# Nanobody design against Chryseobacterium HxsD

The target is the His-Xaa-Ser system protein HxsD from Chryseobacterium, or possibly one domain of it. The site spans strands, neighboring loops and a helical face.

Target sequence: MEVIDFESKSWFFLSNDKDYYIDVNCSFSFVGFNMLIQLNTSELNEYQNLGRDYLNSLVKNIQQYALSNYNDRNIKVDVERLANEAIIKFLEESYK

Starting nanobody: EVQLVESGGGLVQAGGSLRLSCVASGIISSLNLMAWYRQPPGNERDWVATIFNSRTAYADSVKGRFTVSRDNAKNTLYLQMNSLEPEDTATYYCWDRWEEIWGQGTLVTVSS

A model of the two together, with the target as the first chain:
Amino acid sequence: MEVIDFESKSWFFLSNDKDYYIDVNCSFSFVGFNMLIQLNTSELNEYQNLGRDYLNSLVKNIQQYALSNYNDRNIKVDVERLANEAIIKFLEESYK
Amino acid sequence: EVQLVESGGGLVQAGGSLRLSCVASGIISSLNLMAWYRQPPGNERDWVATIFNSRTAYADSVKGRFTVSRDNAKNTLYLQMNSLEPEDTATYYCWDRWEEIWGQGTLVTVSS
Repeated sequence: MEVIDFESKSWFFLSNDKDYYIDVNCSFSFVGFNMLIQLNTSELNEYQNLGRDYLNSLVKNIQQYALSNYNDRNIKVDVERLANEAIIKFLEESYK
Repeated sequence: EVQLVESGGGLVQAGGSLRLSCVASGIISSLNLMAWYRQPPGNERDWVATIFNSRTAYADSVKGRFTVSRDNAKNTLYLQMNSLEPEDTATYYCWDRWEEIWGQGTLVTVSS
């Protein structure tokens, strides 16, 4: 899994083979947390057409509707660990 | 700005126990993902344990010996380390996913 685009302290866009993921900083009542979402077919098609502008729109939607619309899509367990390790490695390389 | 400070490291004999603490300068949410990592001398940093909400996960090498927990009233993340082995010798770091920050680390040395 690799980070392919990002906005520091906001979101990371990741790929693993043919699967694409967005890791988004969210908040609820002063509580910060992250959501890891795999892009579905429609979202991936929009990204292919609009690029980063679509990712910014998707991130805004996830942040606004995190607990209502996206909570069930929040990936956990092994994929979350792989995404975090990829993000850490990317940040370390960027700040060296 | 949030800062993380680890403490509780030291020298311990094999088979012993230590409890590490990571104190945050801001409020830590039970929803926030935090983790413990360790860097053995001369090696890369390795994942140890993660806590997110009420869920925990552990590296295979520490499963059953280490326990991660959180006390929100004290803004503190804990790592209880039991049955310590010389291979557990490392600098231990806590990490906060949301702020993307590390603590400064606390050294644990396990003597045989």

All structures and changes in binding here are computed, not measured. Each trial modifies the best design so far, the parent. Numbering runs sequentially along each chain, without an antibody scheme, and residues belong to the nanobody unless marked as the target's.

## Trial 1: L31Y + E100L

L31 in CDR1 and E100 in CDR3 have no defined partners, since the starting nanobody cannot be placed reliably. Predicted affinity rises, and the variant becomes the parent. Y31 rests on target V31 and F33, and L100 on target F12 and L91. Both patches are hydrophobic, and the second probably suits leucine better than a charged glutamate.

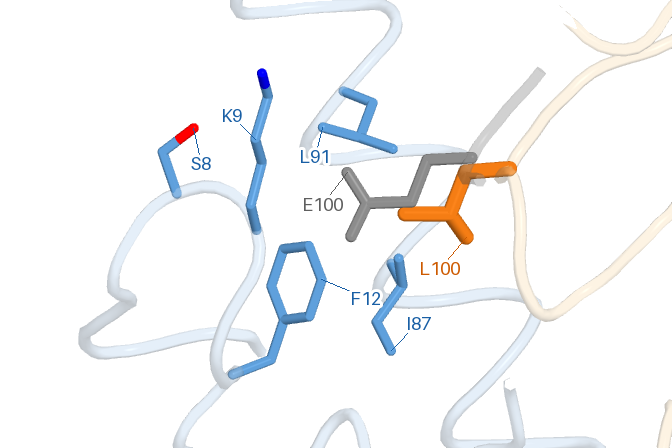
E100L near target F12, I87 and L91, with the old side chain gray, the new one orange and target residues blue. Here and below, any dashes link polar atoms that lie close in one sampled model; only those that persist from model to model count as bonds in the text.

## Trial 2: S29T + F52Y

S29 in CDR1 touches target V31, and F52 in CDR2 lies against target K76. The pair is predicted to be advantageous and is carried forward. T29 keeps the valine contact, while Y52 hydrogen-bonds to the backbone of target N34, a plausible source of the gain.

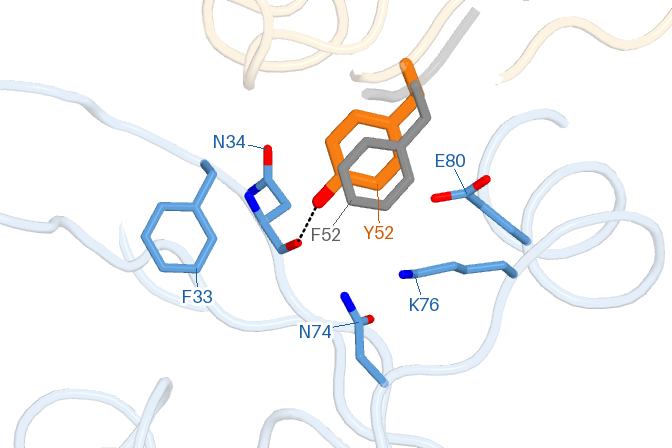
F52Y near target F33, N34 and K76.

## Trial 3: W95T + R97H + W98Y

In CDR3, W95 contacts target N84 and I88. R97 forms a salt bridge with target D23, hydrogen-bonds to target N84 and touches target N34. W98 covers target N25, C26 and G32 through N34.

Predicted affinity falls sharply, and the parent stays. No dependable pose remains, probably because both tryptophans give way to smaller residues and histidine lacks arginine's reach and steady charge.

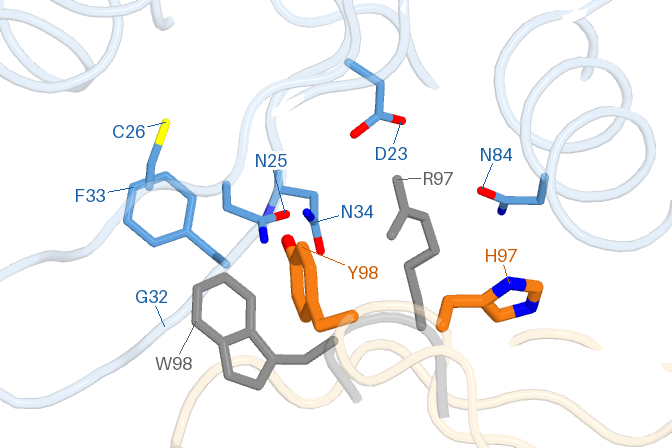
W98Y and R97H overlaid on the parent's pose, near target D23, N25 and N34.

## Trial 4: T29F + R55K

T29 touches target V31, while R55 in CDR2 lies against target K76 despite their shared positive charge. The substitutions are predicted to be damaging and are dropped. Neither new residue holds a lasting contact, and Y52's added contact with target K76 apparently does not compensate.

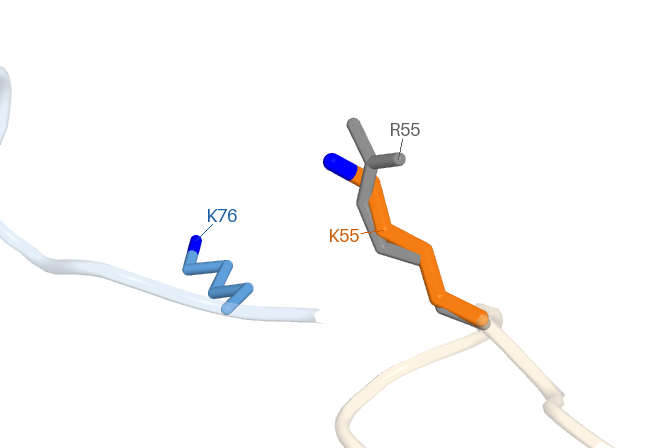
R55K beside target K76.

## Trial 5: T29S + W98D

T29 meets target V31, and W98 spreads over target N25, C26 and G32 through N34. Predicted affinity drops steeply, and the pose becomes uncertain. Serine already served at 29 after trial 1, so suspicion falls on trading a broad aromatic ring for a small charged group.

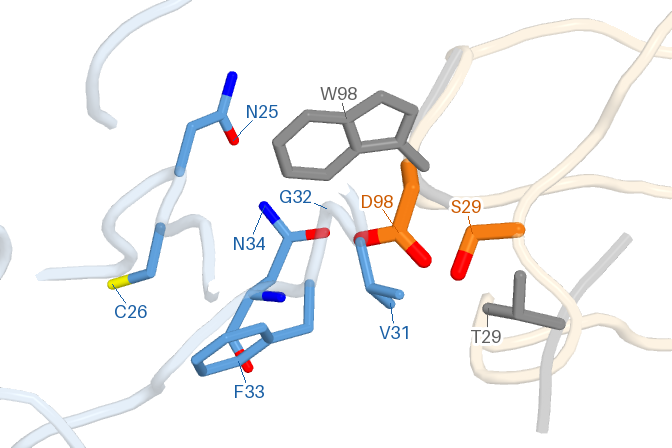
W98D and T29S superimposed on the parent's pose, near target N25, V31 and F33.

## Trial 6: Y31L + L100R

Y31 contacts target V31 and F33, and L100 contacts target F12 and L91. The combination is predicted to be severely damaging, with no settled placement. Like the starting design, it has leucine at 31 and a charge at 100, either of which could undo the gain from trial 1.

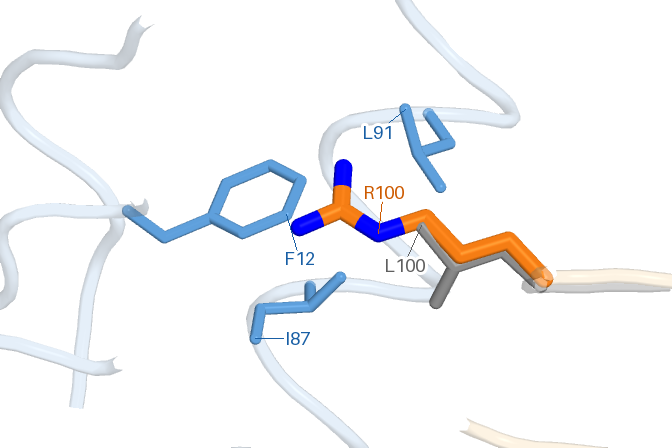
L100R overlaid on the parent's pose, near target F12, I87 and L91.

## Trial 7: Y31W + N32P + L33P

Along CDR1, Y31 rests on target V31 and F33, N32 grazes target G32, and L33 touches target E80. A large fall in affinity is predicted, and the complex is no longer well defined. Consecutive prolines may distort the loop, though the bulkier tryptophan could also contribute.

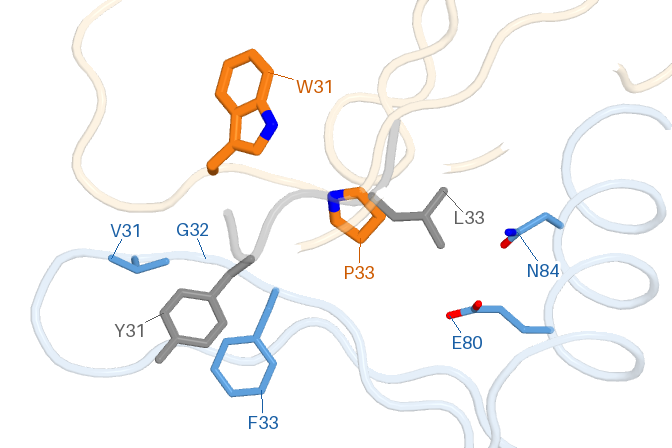
Y31W and L33P laid over the parent's pose, near target V31, F33 and E80.

## Trial 8: T29S + W98F + L100R

T29 touches target V31, W98 the target surface around N25 and F33, and L100 target F12 and L91. Predicted affinity falls far below the parent's, without a reliable pose. A smaller ring and a charge at a hydrophobic patch may both weaken CDR3's hold.

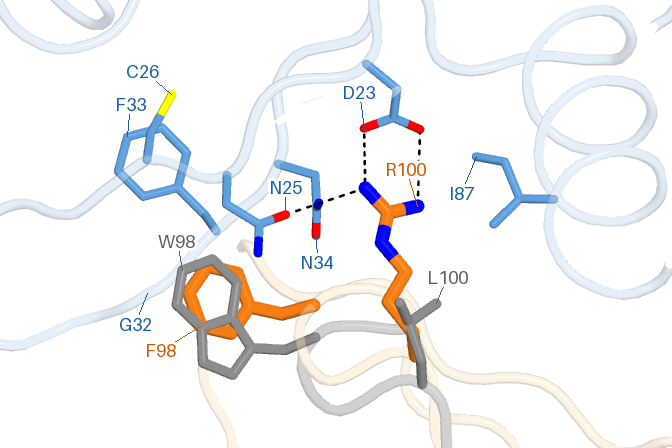
W98F and L100R near target N25, F33 and I87.

## Trial 9: Y31T + Y52F

Y31 lies on target V31 and F33, and Y52 bonds to the backbone of target N34. The pair is predicted to be strongly damaging, leaving the placement unresolved. Phenylalanine was compatible with a pose after trial 1, which points tentatively to the lost ring at 31.

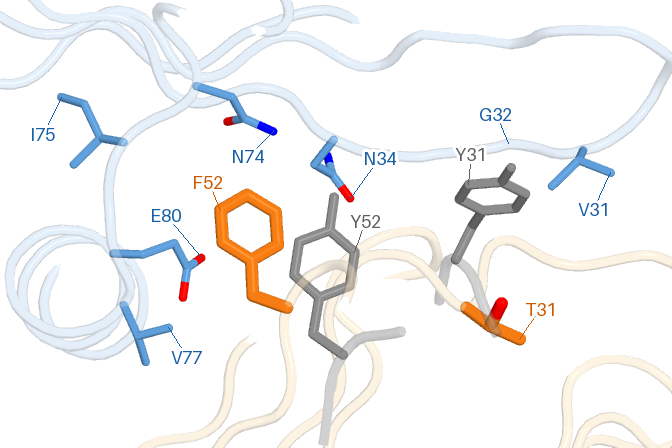
Y52F and Y31T near target V31, G32 and N34.

## Trial 10: T29R + R97Q + W98F

T29 contacts target V31, R97 pairs with target D23, and W98 covers the target surface around N25 and F33. Predicted affinity falls heavily, and no trustworthy pose emerges. Neutral glutamine cannot form the salt bridge, but the other substitutions may share responsibility.

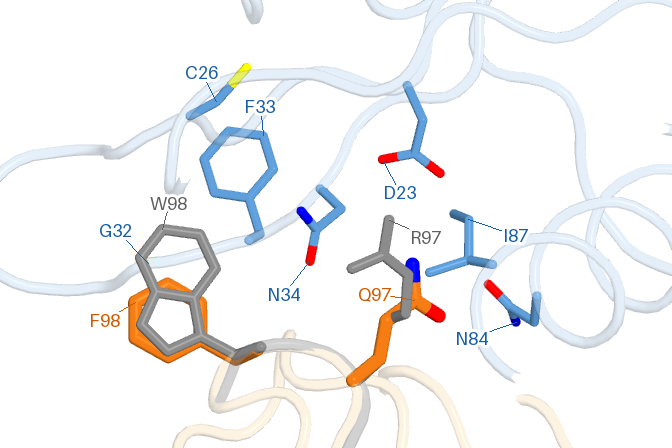
R97Q and W98F overlaid on the parent's pose, near target D23, F33 and N84.

## Trial 11: W98F + L100R

W98 lies across target N25, C26 and G32 through N34, while L100 meets target F12 and L91. This pair is predicted to be highly damaging and leaves the pose undetermined. The CDR3 substitutions of trial 8 thus suffice without T29S, although their individual effects remain unknown.

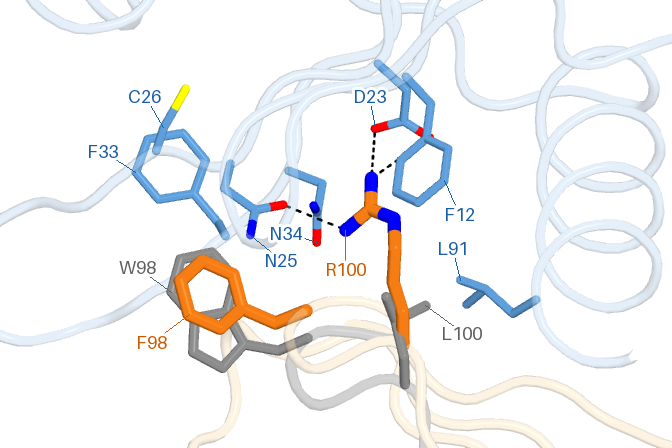
W98F and L100R near target F12, N25 and L91.

## Trial 12: N32S + Y52D + R97K

N32 brushes target G32, Y52 bonds to the backbone of target N34, and R97 engages target D23, N34 and N84. Predicted affinity rises greatly, making this the new parent.

The pose shifts. K97 keeps the salt bridge and hydrogen-bonds to both target N34 and N84. D52 retains the backbone bond and nestles against target F33 and N34, despite the nearby negative charge of target E80. S32 makes only glancing contact. W98 leaves target G32 and F33 and reaches target K9 and S10, while L33 gains target N34 and T29 loses target V31. The smaller side chains may allow a closer fit, but none can be credited alone.

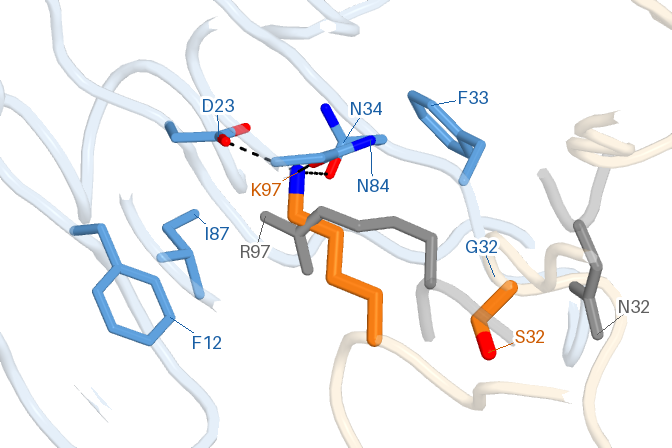
R97K and N32S near target D23, G32, N34 and N84.

## Trial 13: L33K + R55F

L33 touches target N34 and E80. R55 contacts target K76 and now forms a salt bridge with target E80. Predicted affinity falls, so the parent is retained. K33 takes over the pairing with target E80, and F55 lies on target K76 and V77. These reasonable-looking contacts do not readily explain the loss.

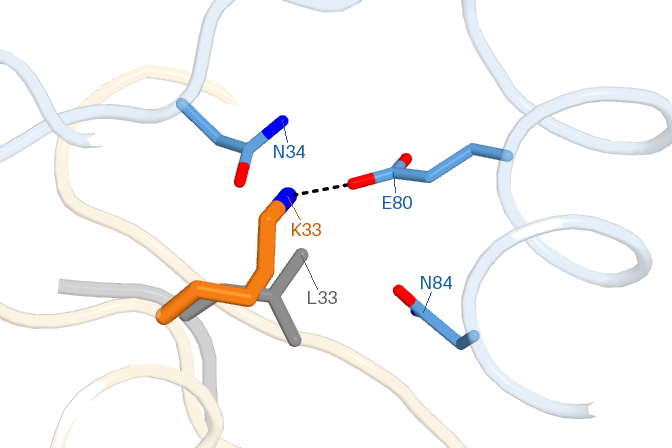
L33K near target N34, E80 and N84.

## Trial 14: W98F + L100G

W98 now spans target K9 through F12 and D23 through N25, and hydrogen-bonds to target N34. L100 still meets target F12 and L91. The predicted damage is large. F98 keeps only target N25, G100 has no stable contact, and K97 loses its bond to target N34. Lost packing is a likely cause, and phenylalanine also lacks tryptophan's hydrogen-bond donor.

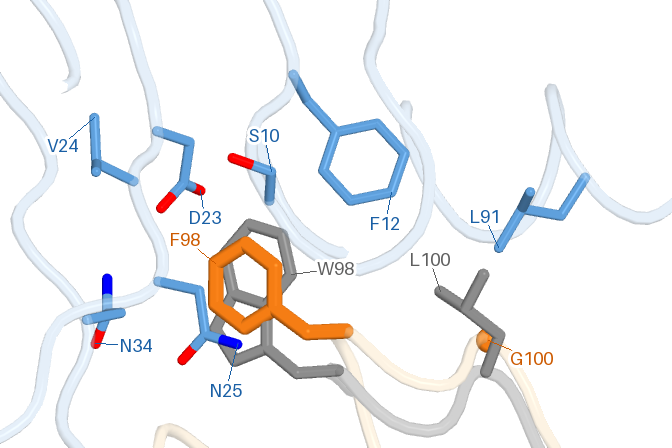
W98F and L100G near target F12, N25 and L91.

## Trial 15: K97H + W98A

K97 links target D23, N34 and N84, while W98 covers the adjoining strands. Predicted affinity falls a long way. In a shifted pose, H97 hydrogen-bonds to target D23 and N84 without a salt bridge, and A98 scarcely reaches target N25. D52 loses its backbone bond, and E99 its salt bridge with target K9. New contacts along the helix apparently cannot replace those lost.

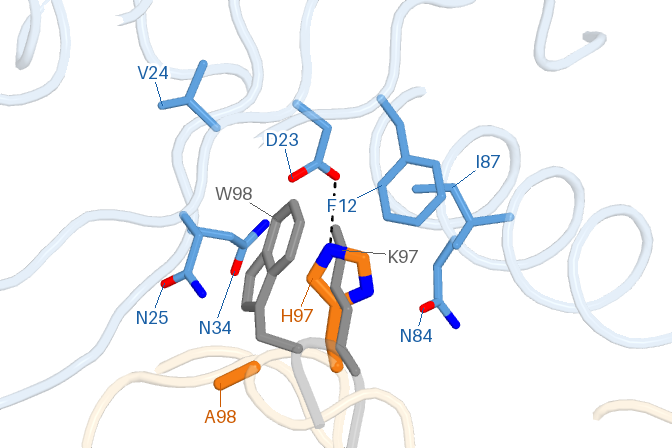
W98A and K97H near target D23, N25 and N84.

## Trial 16: D52Y + R55K

D52 fits against target F33 and N34 and bonds to the latter's backbone, while R55 contacts target K76 and pairs with target E80. The pair is predicted to be very damaging. Y52 only skims target N34, and K55 sits near positively charged target K76 without the salt bridge. Tyrosine may suit the earlier pose better than this one, though R55K also accompanied the loss in trial 4.

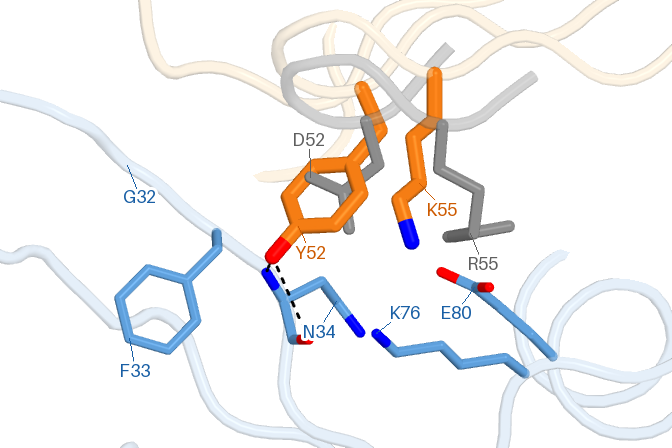
D52Y and R55K near target N34, K76 and E80.

## What the target wants from a binder

The best design comes from trial 12, with far higher predicted affinity than the start and a confidently modelled interface. It carries S29T + L31Y + N32S + F52D + R97K + E100L.

Final nanobody: EVQLVESGGGLVQAGGSLRLSCVASGIITSYSLMAWYRQPPGNERDWVATIDNSRTAYADSVKGRFTVSRDNAKNTLYLQMNSLEPEDTATYYCWDKWELIWGQGTLVTVSS

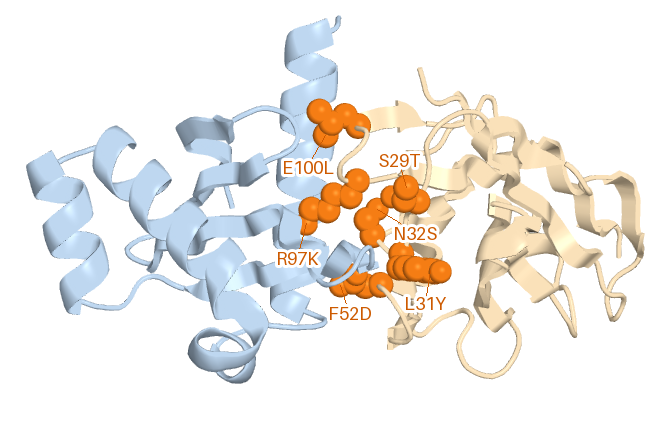
The final complex, with the target pale blue, the nanobody pale orange and side chains that differ from the start as orange spheres.

The predictions favor an interface centered on CDR3: a positive residue at 97 for target D23, tryptophan at 98 across the strands, and hydrophobic leucine at 100 against target F12 and L91. E99 adds a salt bridge with target K9. In the final pose, the favored CDR2 pairs a compact aspartate at 52, bonded to the backbone of target N34, with arginine at 55 for target E80.

On the target's helical face, W95 and framework Y37 and W102 gather around target I88, W47 meets target R81, R45 pairs with target E92, and L33 touches target E80. Y31 accompanies the first gain but is not among the final contacts.

The predictions disfavor smaller residues at 98, neutral ones at 97, charge or glycine at 100, replacing R55, and consecutive prolines in CDR1. Every trial combines substitutions, so these preferences remain inferences.